# Substitutions in a nanobody directed at an MtnX-like phosphatase

The starting design is a nanobody (VHH) that sits, mainly through CDR3, against the C-terminal region of an MtnX-like HAD-IB family phosphatase from Alicyclobacillaceae. All structures and changes in binding described here are predictions, not measurements.

Target: MNAPVSILCDFDGTISIRDMVAAVSLEFAPQGSRALIESIQRQDMTVRDGVTQMFRLIPADKYPDMVRYARERTVLRPGVFALIDYAMKNSWKFSVVSGGFDFFVRPALMPVASFIDIYCNRVRARDGFLDVVWPYGCDDECNGGCGLCKPAILRKNRAAGYKVVVIGDGITDLKSARLADYVFARGILADRLKDEGISHTTFETFHDIIREWSSSEAEVHQYVG

Starting design: QVQLQESGGGLVQAGDSLRLSCAASGRTSSRLNMGWFRQAPGKEREFVAGIFWKGGSTHYADFVKGRFTISRDNVKNTVYLQMNSLKPEDTAVYYCAAQSRLFTRFREEWIPYWGQGTQVTVSS

Predicted starting complex, target first:
């Protein structure tokens, strides 16, 4: 029997084609959001602080429009449901670990929600504007700022005896990718891992991940004897 | 089925060099991450060096300090550990290890394939 596998998969830019936090912020607070996004990218501001400030620019009465906008524009990368099905057939654990928000993450994953765990953030109204609820804070080994601590979730899975897979595309995946047993990366994550000399597998769709995993299993054969 | 056969161990004096070899054979043995672990008497087995299939990147334990070099000959399906400036504390049984090319690190608990080990003894 193979050792247990746990997949920690990012949502924004990984499962969704677009970064939906950025898309929503630019649509509903365009004047302020561009500068804040640039500050996050330059690392002059933490992701947590920048996203909080962007949402605080949005009037709370715009929330229904925001939900509708996000739901209409969330496009899934090909093969994500196939990968989840592949994981279920192998008795693997599949978790979506997102710094994004329940109002677009959960609806997009509704067809598979009973088979996976979903870690994501929430939005509330405060003083007439939106505010962010961050339920997944840092553990003792993380210095924070991401808004949802992916390394903490990874450490829990490793302590439970899982081989841990990280699938992602962005800077918020970098800390967990450094700790993972397997890494599938695209976008800026792949660039950063390459620069750091950290072994990883690149992908464009989740079908690529299934293909790489299937071929690697065929190449690795263990005698029971 | 992957089978690993080490060779090249022996008795040497401090400051000497040795080259360990690990030949991999089996149905699909050519696209694996491969590496070396060692176990001194009374100690736990520890990582020494590894070479990843994709990109050919190499990783070394901190105690290596540039003294050891891992390399691979894809034609012979063989991995080498060149050990220079050997010290008495390098005395151990050296084990070849292999795992799926998808792994990004060498963790003993996830290694499915091991050689039988080859003894390296460094006298002062």
């Amino acid at each position: 029997m193979n050792a247990p596998v746990s997949i920690l998969c990012d949502f924004d830019g990984t499962i969704s084609i677009r970064d939906m936090v950025a898309a929503v912020s630019l649509e509903f607070a365009p004047q302020g959001s561009r500068a804040l996004i640039e500050s996050i990218q330059r690392q002059d501001m933490t992701v947590r602080d920048g996203v909080t400030q962007m949402f605080r620019l949005i009037p709370a009465d715009k929330y229904p429009d925001m939900v509708r906008y996000a739901r209409e524009r969330t496009v899934l990368r090909p093969g994500v449901f196939a990968l989840i099905d592949y994981a279920m057939k192998n008795s693997w654990k599949f978790s979506v670990v997102s710094g994004g928000f329940d109002f677009f993450v959960r609806p997009a994953l509704m067809p598979v929600a009973s088979f996976i765990d979903i870690y994501c953030n929430r939005v509330r109204a405060r003083d007439g504007f939106l505010d962010v609820v961050w339920p997944y804070g840092c553990d003792d080994e993380c210095n924070g700022g991401c808004g949802l601590c992916k390394p903490a979730i990874l450490r829990k899975n490793r302590a439970a005896g899982y081989k841990v897979v990280v699938i992602g595309d962005g800077i918020t995946d970098l800390k967990s990718a450094r700790l993972a047993d397997y890494v599938f990366a695209r976008g800026i994550l792949a660039d950063r891992l390459k620069d750091e000399g950290i072994s990883h597998t690149t992908f464009e769709t989740f079908h690529d991940i299934i293909r790489e995993w299937s071929s690697s299993e065929a190449e690795v054969h263990q005698y029971v004897g | 089925q992957v089978q690993l056969q080490e060779s090249g161990g022996g008795l040497v004096q401090a400051g000497d060099s040795l080259r360990l070899s690990c030949a991999a054979s089996g149905r699909t043995s050519s696209r694996l991450n491969m590496g070396w672990f060692r176990q001194a008497p009374g100690k736990e087995r520890e990582f020494v060096a590894g070479i990843f299939w994709k990109g050919g990147s190499t990783h070394y334990a901190d105690f290596v300090k540039g003294r050891f070099t891992i390399s691979r000959d894809n034609v012979k399906n063989t991995v080498y550990l060149q050990m220079n400036s050997l010290k008495p504390e390098d005395t151990a049984v050296y084990y070849c290890a292999a795992q799926s090319r998808l792994f990004t690190r060498f963790r003993e608990e996830w290694i499915p394939y091991w050689g039988q080990g080859t003894q390296v003894t460094v006298s002062s």

Numbering is sequential along each chain and follows no antibody scheme. Binder Leu102 lies among target Tyr182, Phe184 and Trp213, where a strand meets a helix, and binder Thr104 pairs backbone to backbone with target Asp181. Binder Arg31 and Arg101 form salt bridges with target Glu219, and Arg101 also reaches target Glu212.

## R105H

R105H is predicted to be neutral, and the starting design remains the current lead. Arginine hydrogen-bonds to the backbone of target Arg178 and Ala180 and rests against Leu179. Histidine keeps only the Ala180 bond, suggesting that the other contacts add little.

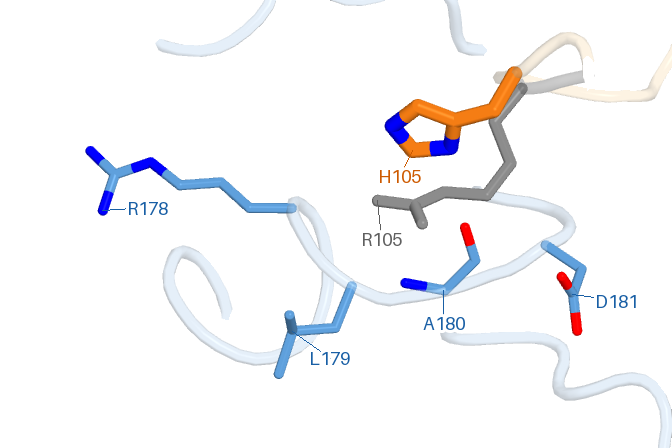
R105H beside target Arg178, Leu179 and Ala180, with the old side chain gray, the new one orange and target residues blue. Throughout, dashed lines are the polar contacts of just the one model drawn; a bond that most other predictions lack is treated as absent in the text.

## P112L

The CDR3 substitution P112L ranks far lower and is dropped. Proline has no stable target contact, yet with leucine the nanobody cannot be placed reliably. Contacts do not explain this, though the larger side chain may disturb the loop.

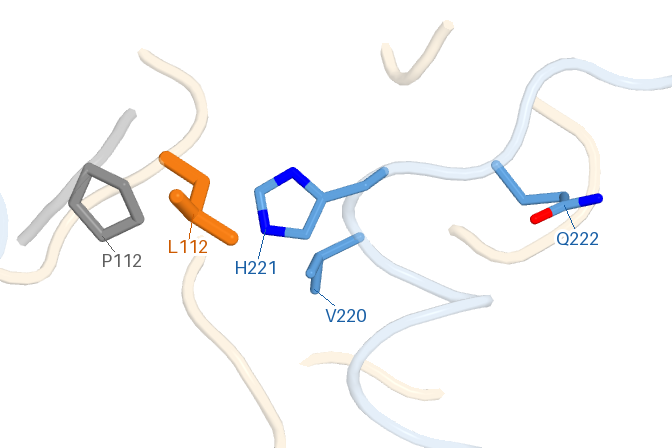
P112L with target Val220, His221 and Gln222.

## W110D

With W110D the modelled interaction gets stronger, making this variant the current lead. The CDR3 tryptophan lies against target Ala3, Tyr162 and Lys163 and hydrogen-bonds to Asp181. Aspartate instead forms a salt bridge with Lys163, while binder Lys54 gains one with target Glu212. Charge pairing apparently outweighs the lost packing and the like charge of nearby Asp181.

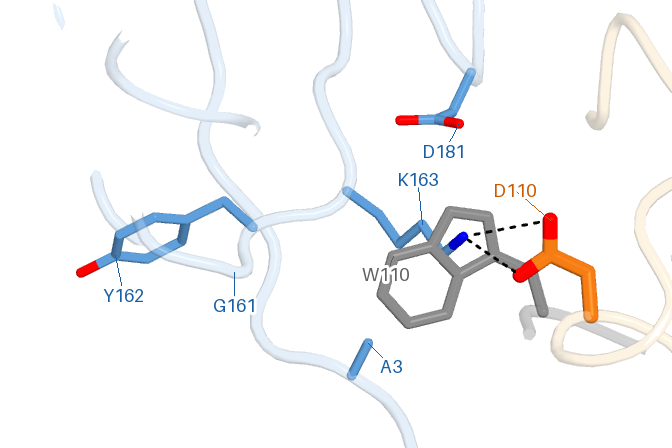
W110D with target Ala3, Tyr162, Lys163 and Asp181.

## T104K and Y113P

Together, T104K and Y113P are predicted to be strongly deleterious and are not kept. Lysine retains the backbone pairing with target Asp181 but loses threonine's contact with Tyr182, reaching toward Ala177 and Arg178. Proline gives up tyrosine's packing and hydrogen bond at target Val220. Either a charge in a partly nonpolar site or the lost tyrosine could be responsible.

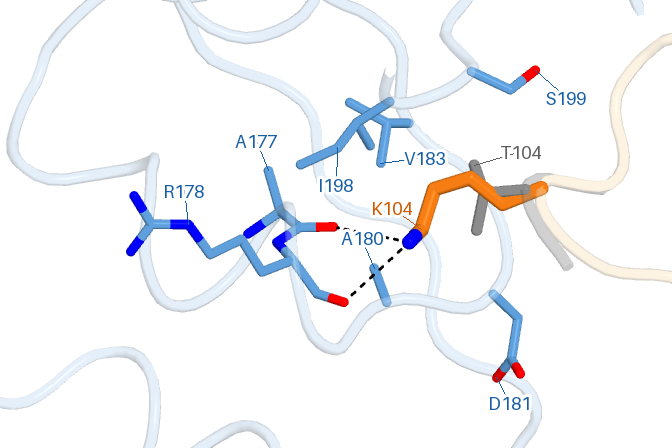
T104K with target Ala177, Arg178, Asp181 and Val183.

## K54Q and D110Q

The variant carrying K54Q and D110Q ranks far below the current lead. In CDR2, Gln54 loses the salt bridge to target Glu212. Binder Gln110 still contacts target Lys163 and hydrogen-bonds to Asp181, but neither it nor binder Glu109 now forms a salt bridge with that lysine. Lost charge pairing is a plausible cause, although the two substitutions cannot be separated.

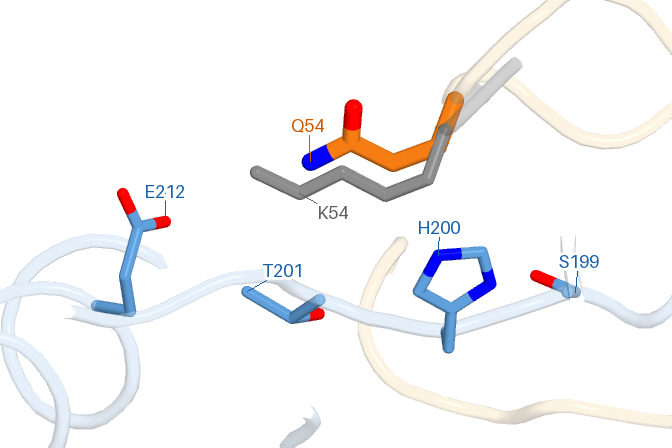
K54Q with target His200, Thr201 and Glu212.

## G26F, R27Y, L102N and R105F

Combining G26F, R27Y, L102N and R105F makes the modelled interaction much weaker, so the lead stands. Binder Asn102 hydrogen-bonds to target Thr201 and Ser216 but loses leucine's packing against Phe184 and Trp213. The new CDR1 aromatics only graze target Gln222, and binder Phe105 trades a hydrogen bond to the target Leu179 backbone for packing. A polar residue in the aromatic pocket is a likely, but unisolated, cause.

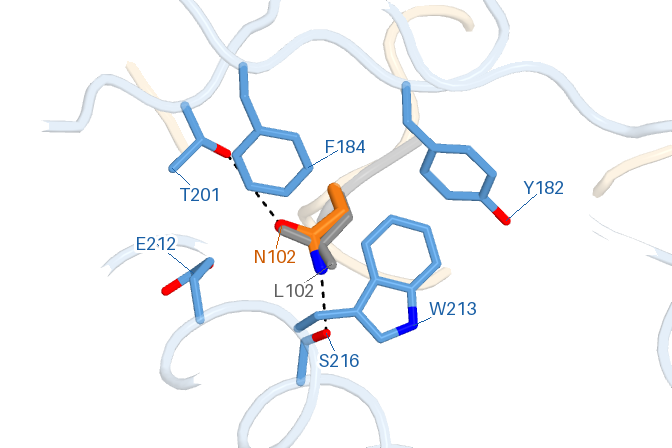
L102N with target Tyr182, Phe184, Thr201, Trp213 and Ser216.

## Q99E and D110W

Q99E with D110W ranks far lower and is discarded. No reliable binding geometry emerges. Restoring tryptophan removes the aspartate that pairs with target Lys163, but the starting design docks with that tryptophan. This implicates binder Glu99, perhaps through loop conformation, since the original glutamine has no lasting target contact.

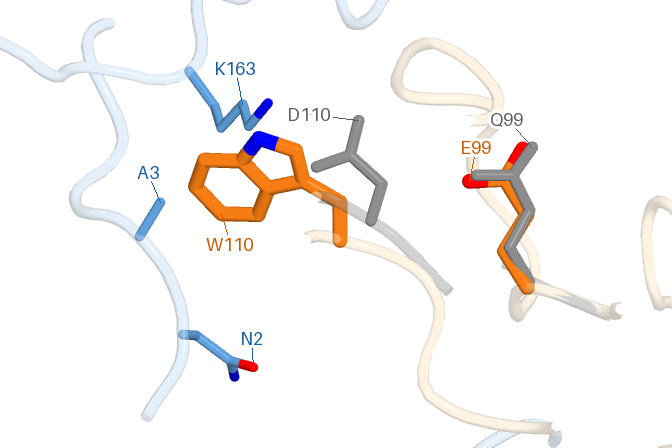
D110W and Q99E overlaid on the earlier design's pose, with target Asn2, Ala3 and Lys163.

## T28L, L32R, R105V and E109Y

The set T28L, L32R, R105V and E109Y is predicted to be highly deleterious and is not adopted. In the lead, binder Thr28 touches target Glu219, Leu32 grazes target Val220, Arg105 bonds to the target Leu179 backbone, and Glu109 pairs with target Lys163. The variant's placement is too uncertain to show which change matters.

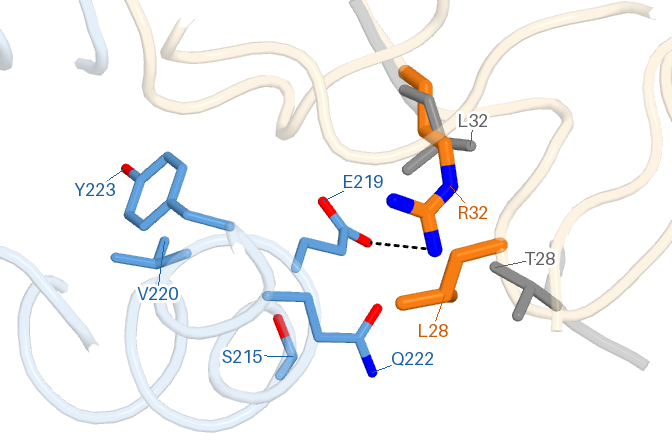
T28L and L32R with target Glu219, Val220 and Gln222.

## T28H

T28H leaves the modelled interaction essentially unchanged and is not carried forward. Histidine preserves this CDR1 position's contact with target Glu219 and adds a hydrogen bond to Gln222. Binder Arg31 meanwhile loses its salt bridge to Glu219, which may offset the gain.

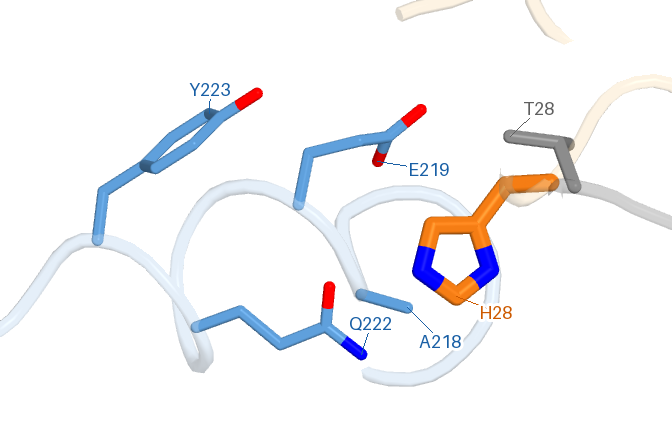
T28H with target Glu219 and Gln222.

## G55D and T104I

The pair G55D and T104I ranks higher and gives the new current lead. Isoleucine gives up threonine's side-chain hydrogen bonds but keeps the backbone pairing with target Asp181, nestling against Ala180, Tyr182, Val183 and Ser199. A nonpolar, β-branched residue plausibly suits this strand edge. Binder position 55 makes no persistent contact as either residue, though an indirect contribution remains possible. Elsewhere, binder Lys54 loses its salt bridge with target Glu212.

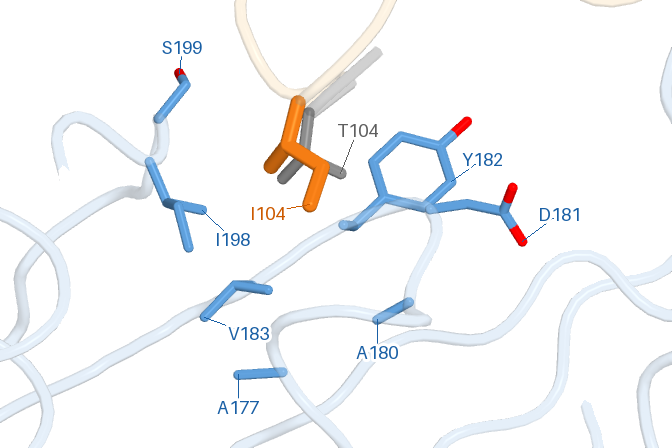
T104I with target Ala180, Asp181, Tyr182, Val183 and Ser199.

## L102Y

With L102Y the modelled interaction becomes far weaker, and leucine stays. Leucine fits among target Tyr182, Phe184 and Trp213, whereas the tyrosine variant has no dependable placement. The pocket probably cannot accommodate a larger ring with a polar tip.

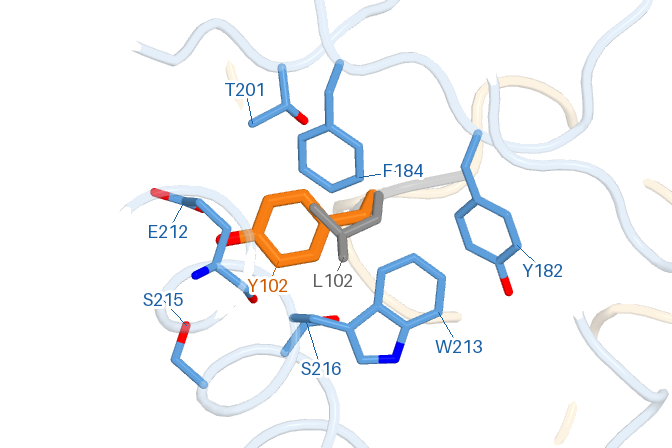
L102Y overlaid on the earlier design's pose, with target Tyr182, Phe184 and Trp213.

## F52N

F52N is predicted to be strongly deleterious and is set aside. The CDR2 phenylalanine touches only target Ser199, yet with asparagine the complex is no longer well defined. One contact hardly explains so large an effect, and the ring may also support the binder's own loops.

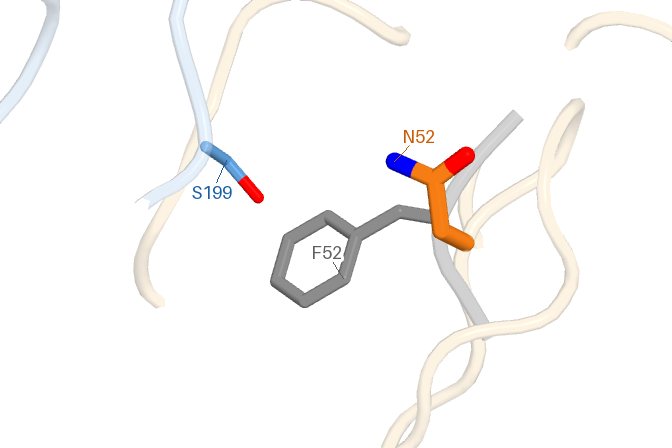
F52N with target Ser199.

## K54N, S100N, R105H and P112A

Jointly, K54N, S100N, R105H and P112A are predicted to be beneficial, and all four enter the current lead. Binder Asn54 hydrogen-bonds to target Ser199 and the His200 backbone, where lysine only skims the surface. Binder Asn100 keeps serine's bond to target Ser216 and adds packing there and on Val220. Binder His105 retains arginine's backbone bonds, and Ala112, like proline, only brushes target Val220. The asparagines are the likeliest contributors, but neither is tested alone.

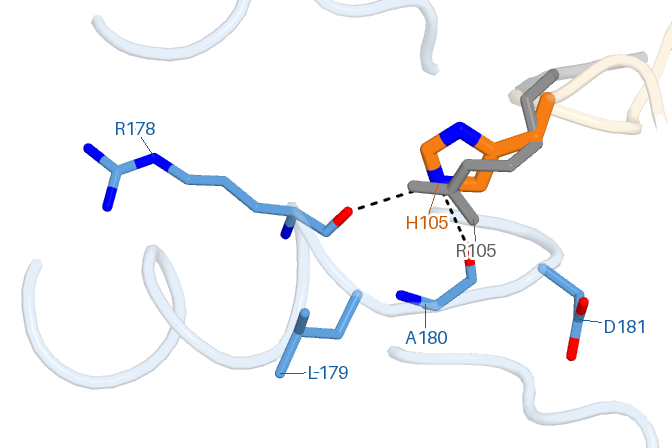
R105H with target Arg178, Leu179, Ala180 and Asp181.

## N100S and R101A

N100S plus R101A ranks much lower, leaving the lead unchanged. Serine keeps the hydrogen bond to target Ser216 but not asparagine's packing. Alanine loses all of arginine's contacts, including salt bridges to target Glu212 and Glu219. Because earlier leads carry Ser100, the missing arginine probably accounts for more of the drop.

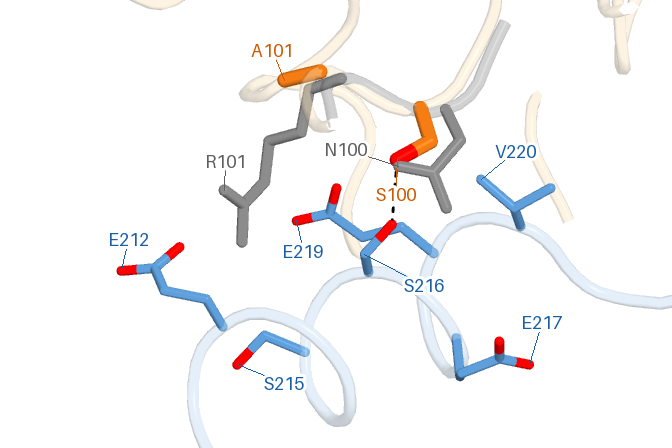
N100S and R101A with target Glu212, Ser216, Glu219 and Val220.

## T28S and L32R

The modelled interaction gets weaker with T28S and L32R, and neither is retained. Serine still touches target Glu219 but exchanges threonine's hydrogen bonds to Glu219 and Gln222 for one to the Ala218 backbone. Arginine loses leucine's glancing contact with target Glu219 and Val220. Binder Asn100 and Arg101 also lose some packing, suggesting a looser fit along the target helix.

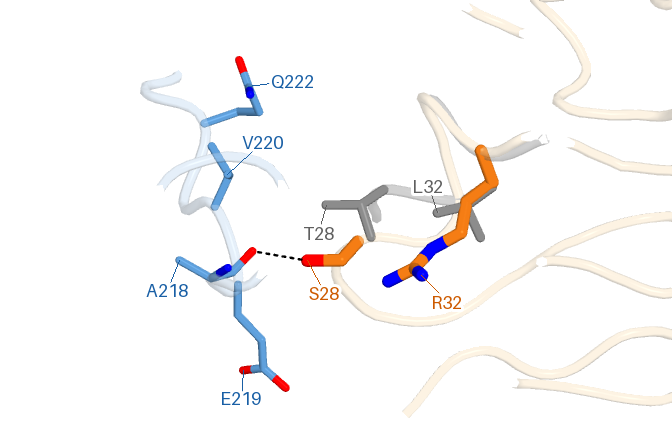
T28S and L32R with target Ala218, Glu219, Val220 and Gln222.

## R27L, R101N, L102I and H105M

A variant with R27L, R101N, L102I and H105M ranks far lower and is dropped. Its position on the target is unresolved. Binder Arg27 is peripheral in the lead and His105 bonds to target backbone, so removing the Arg101 salt bridges and reshaping Leu102 in its pocket seem the likelier causes.

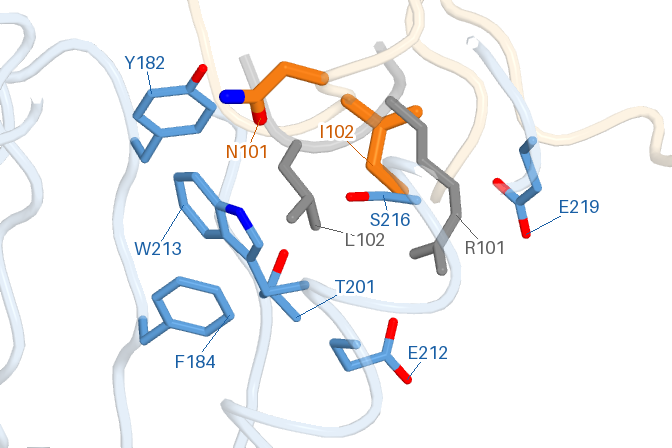
R101N and L102I overlaid on the earlier design's pose, with target Tyr182, Phe184, Glu212, Trp213 and Glu219.

## R27L, N100L, L102V and R107N

The combination R27L, N100L, L102V and R107N is predicted to be severely deleterious, and the lead is kept. No trustworthy arrangement emerges. Beyond the marginal Arg27 contacts, the binder loses the Asn100 amide that bonds to target Ser216 and the Arg107 charge that pairs with target Asp181, while valine may underfill the aromatic pocket. Their separate effects are unknown.

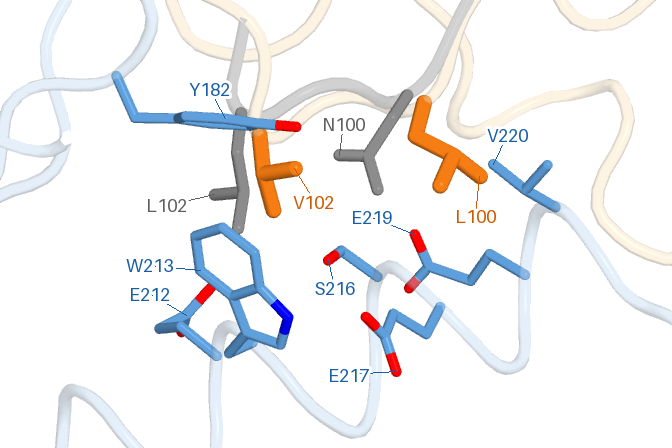
L102V and N100L overlaid on the earlier design's pose, with target Tyr182, Trp213, Ser216 and Val220.

## The final design and what the target favors

The best design carries K54N, G55D, S100N, T104I, R105H, W110D and P112A. It ranks far higher than the starting design, and its interface is predicted with confidence.

Final design: QVQLQESGGGLVQAGDSLRLSCAASGRTSSRLNMGWFRQAPGKEREFVAGIFWNDGSTHYADFVKGRFTISRDNVKNTVYLQMNSLKPEDTAVYYCAAQNRLFIHFREEDIAYWGQGTQVTVSS

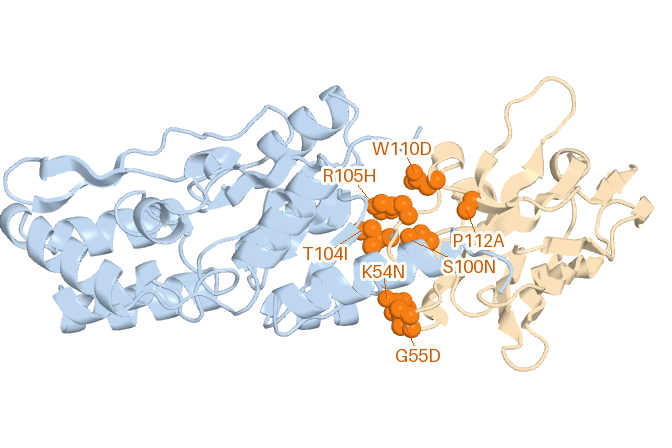
The final complex, with the target pale blue, the binder pale orange and side chains that differ from the start as orange spheres.

The predictions favor a nonpolar center in CDR3. Binder Leu102 fills the pocket of target Tyr182, Phe184 and Trp213, while binder Phe103 and Ile104 lie along the adjoining strand, with Ile104 paired to the target Asp181 backbone. Complementary charges surround this center: binder Arg101 and Arg31 face the acidic target helix, binder Arg107 meets target Asp181, and binder Glu109 and Asp110 meet target Lys163. The best-ranked design also has short hydrogen-bonding side chains at binder positions 28, 54 and 100 and aromatics at 52 and 113, while position 105 accepts arginine or histidine.

The predictions disfavor every variant that replaces binder Leu102 or Arg101, although only L102Y is tested alone. Lysine at binder position 104 and arginine at 32 appear only in lower-ranked combinations. Sparse target contact does not make a position safe to change, since F52N, P112L and probably Q99E each carry a large predicted cost.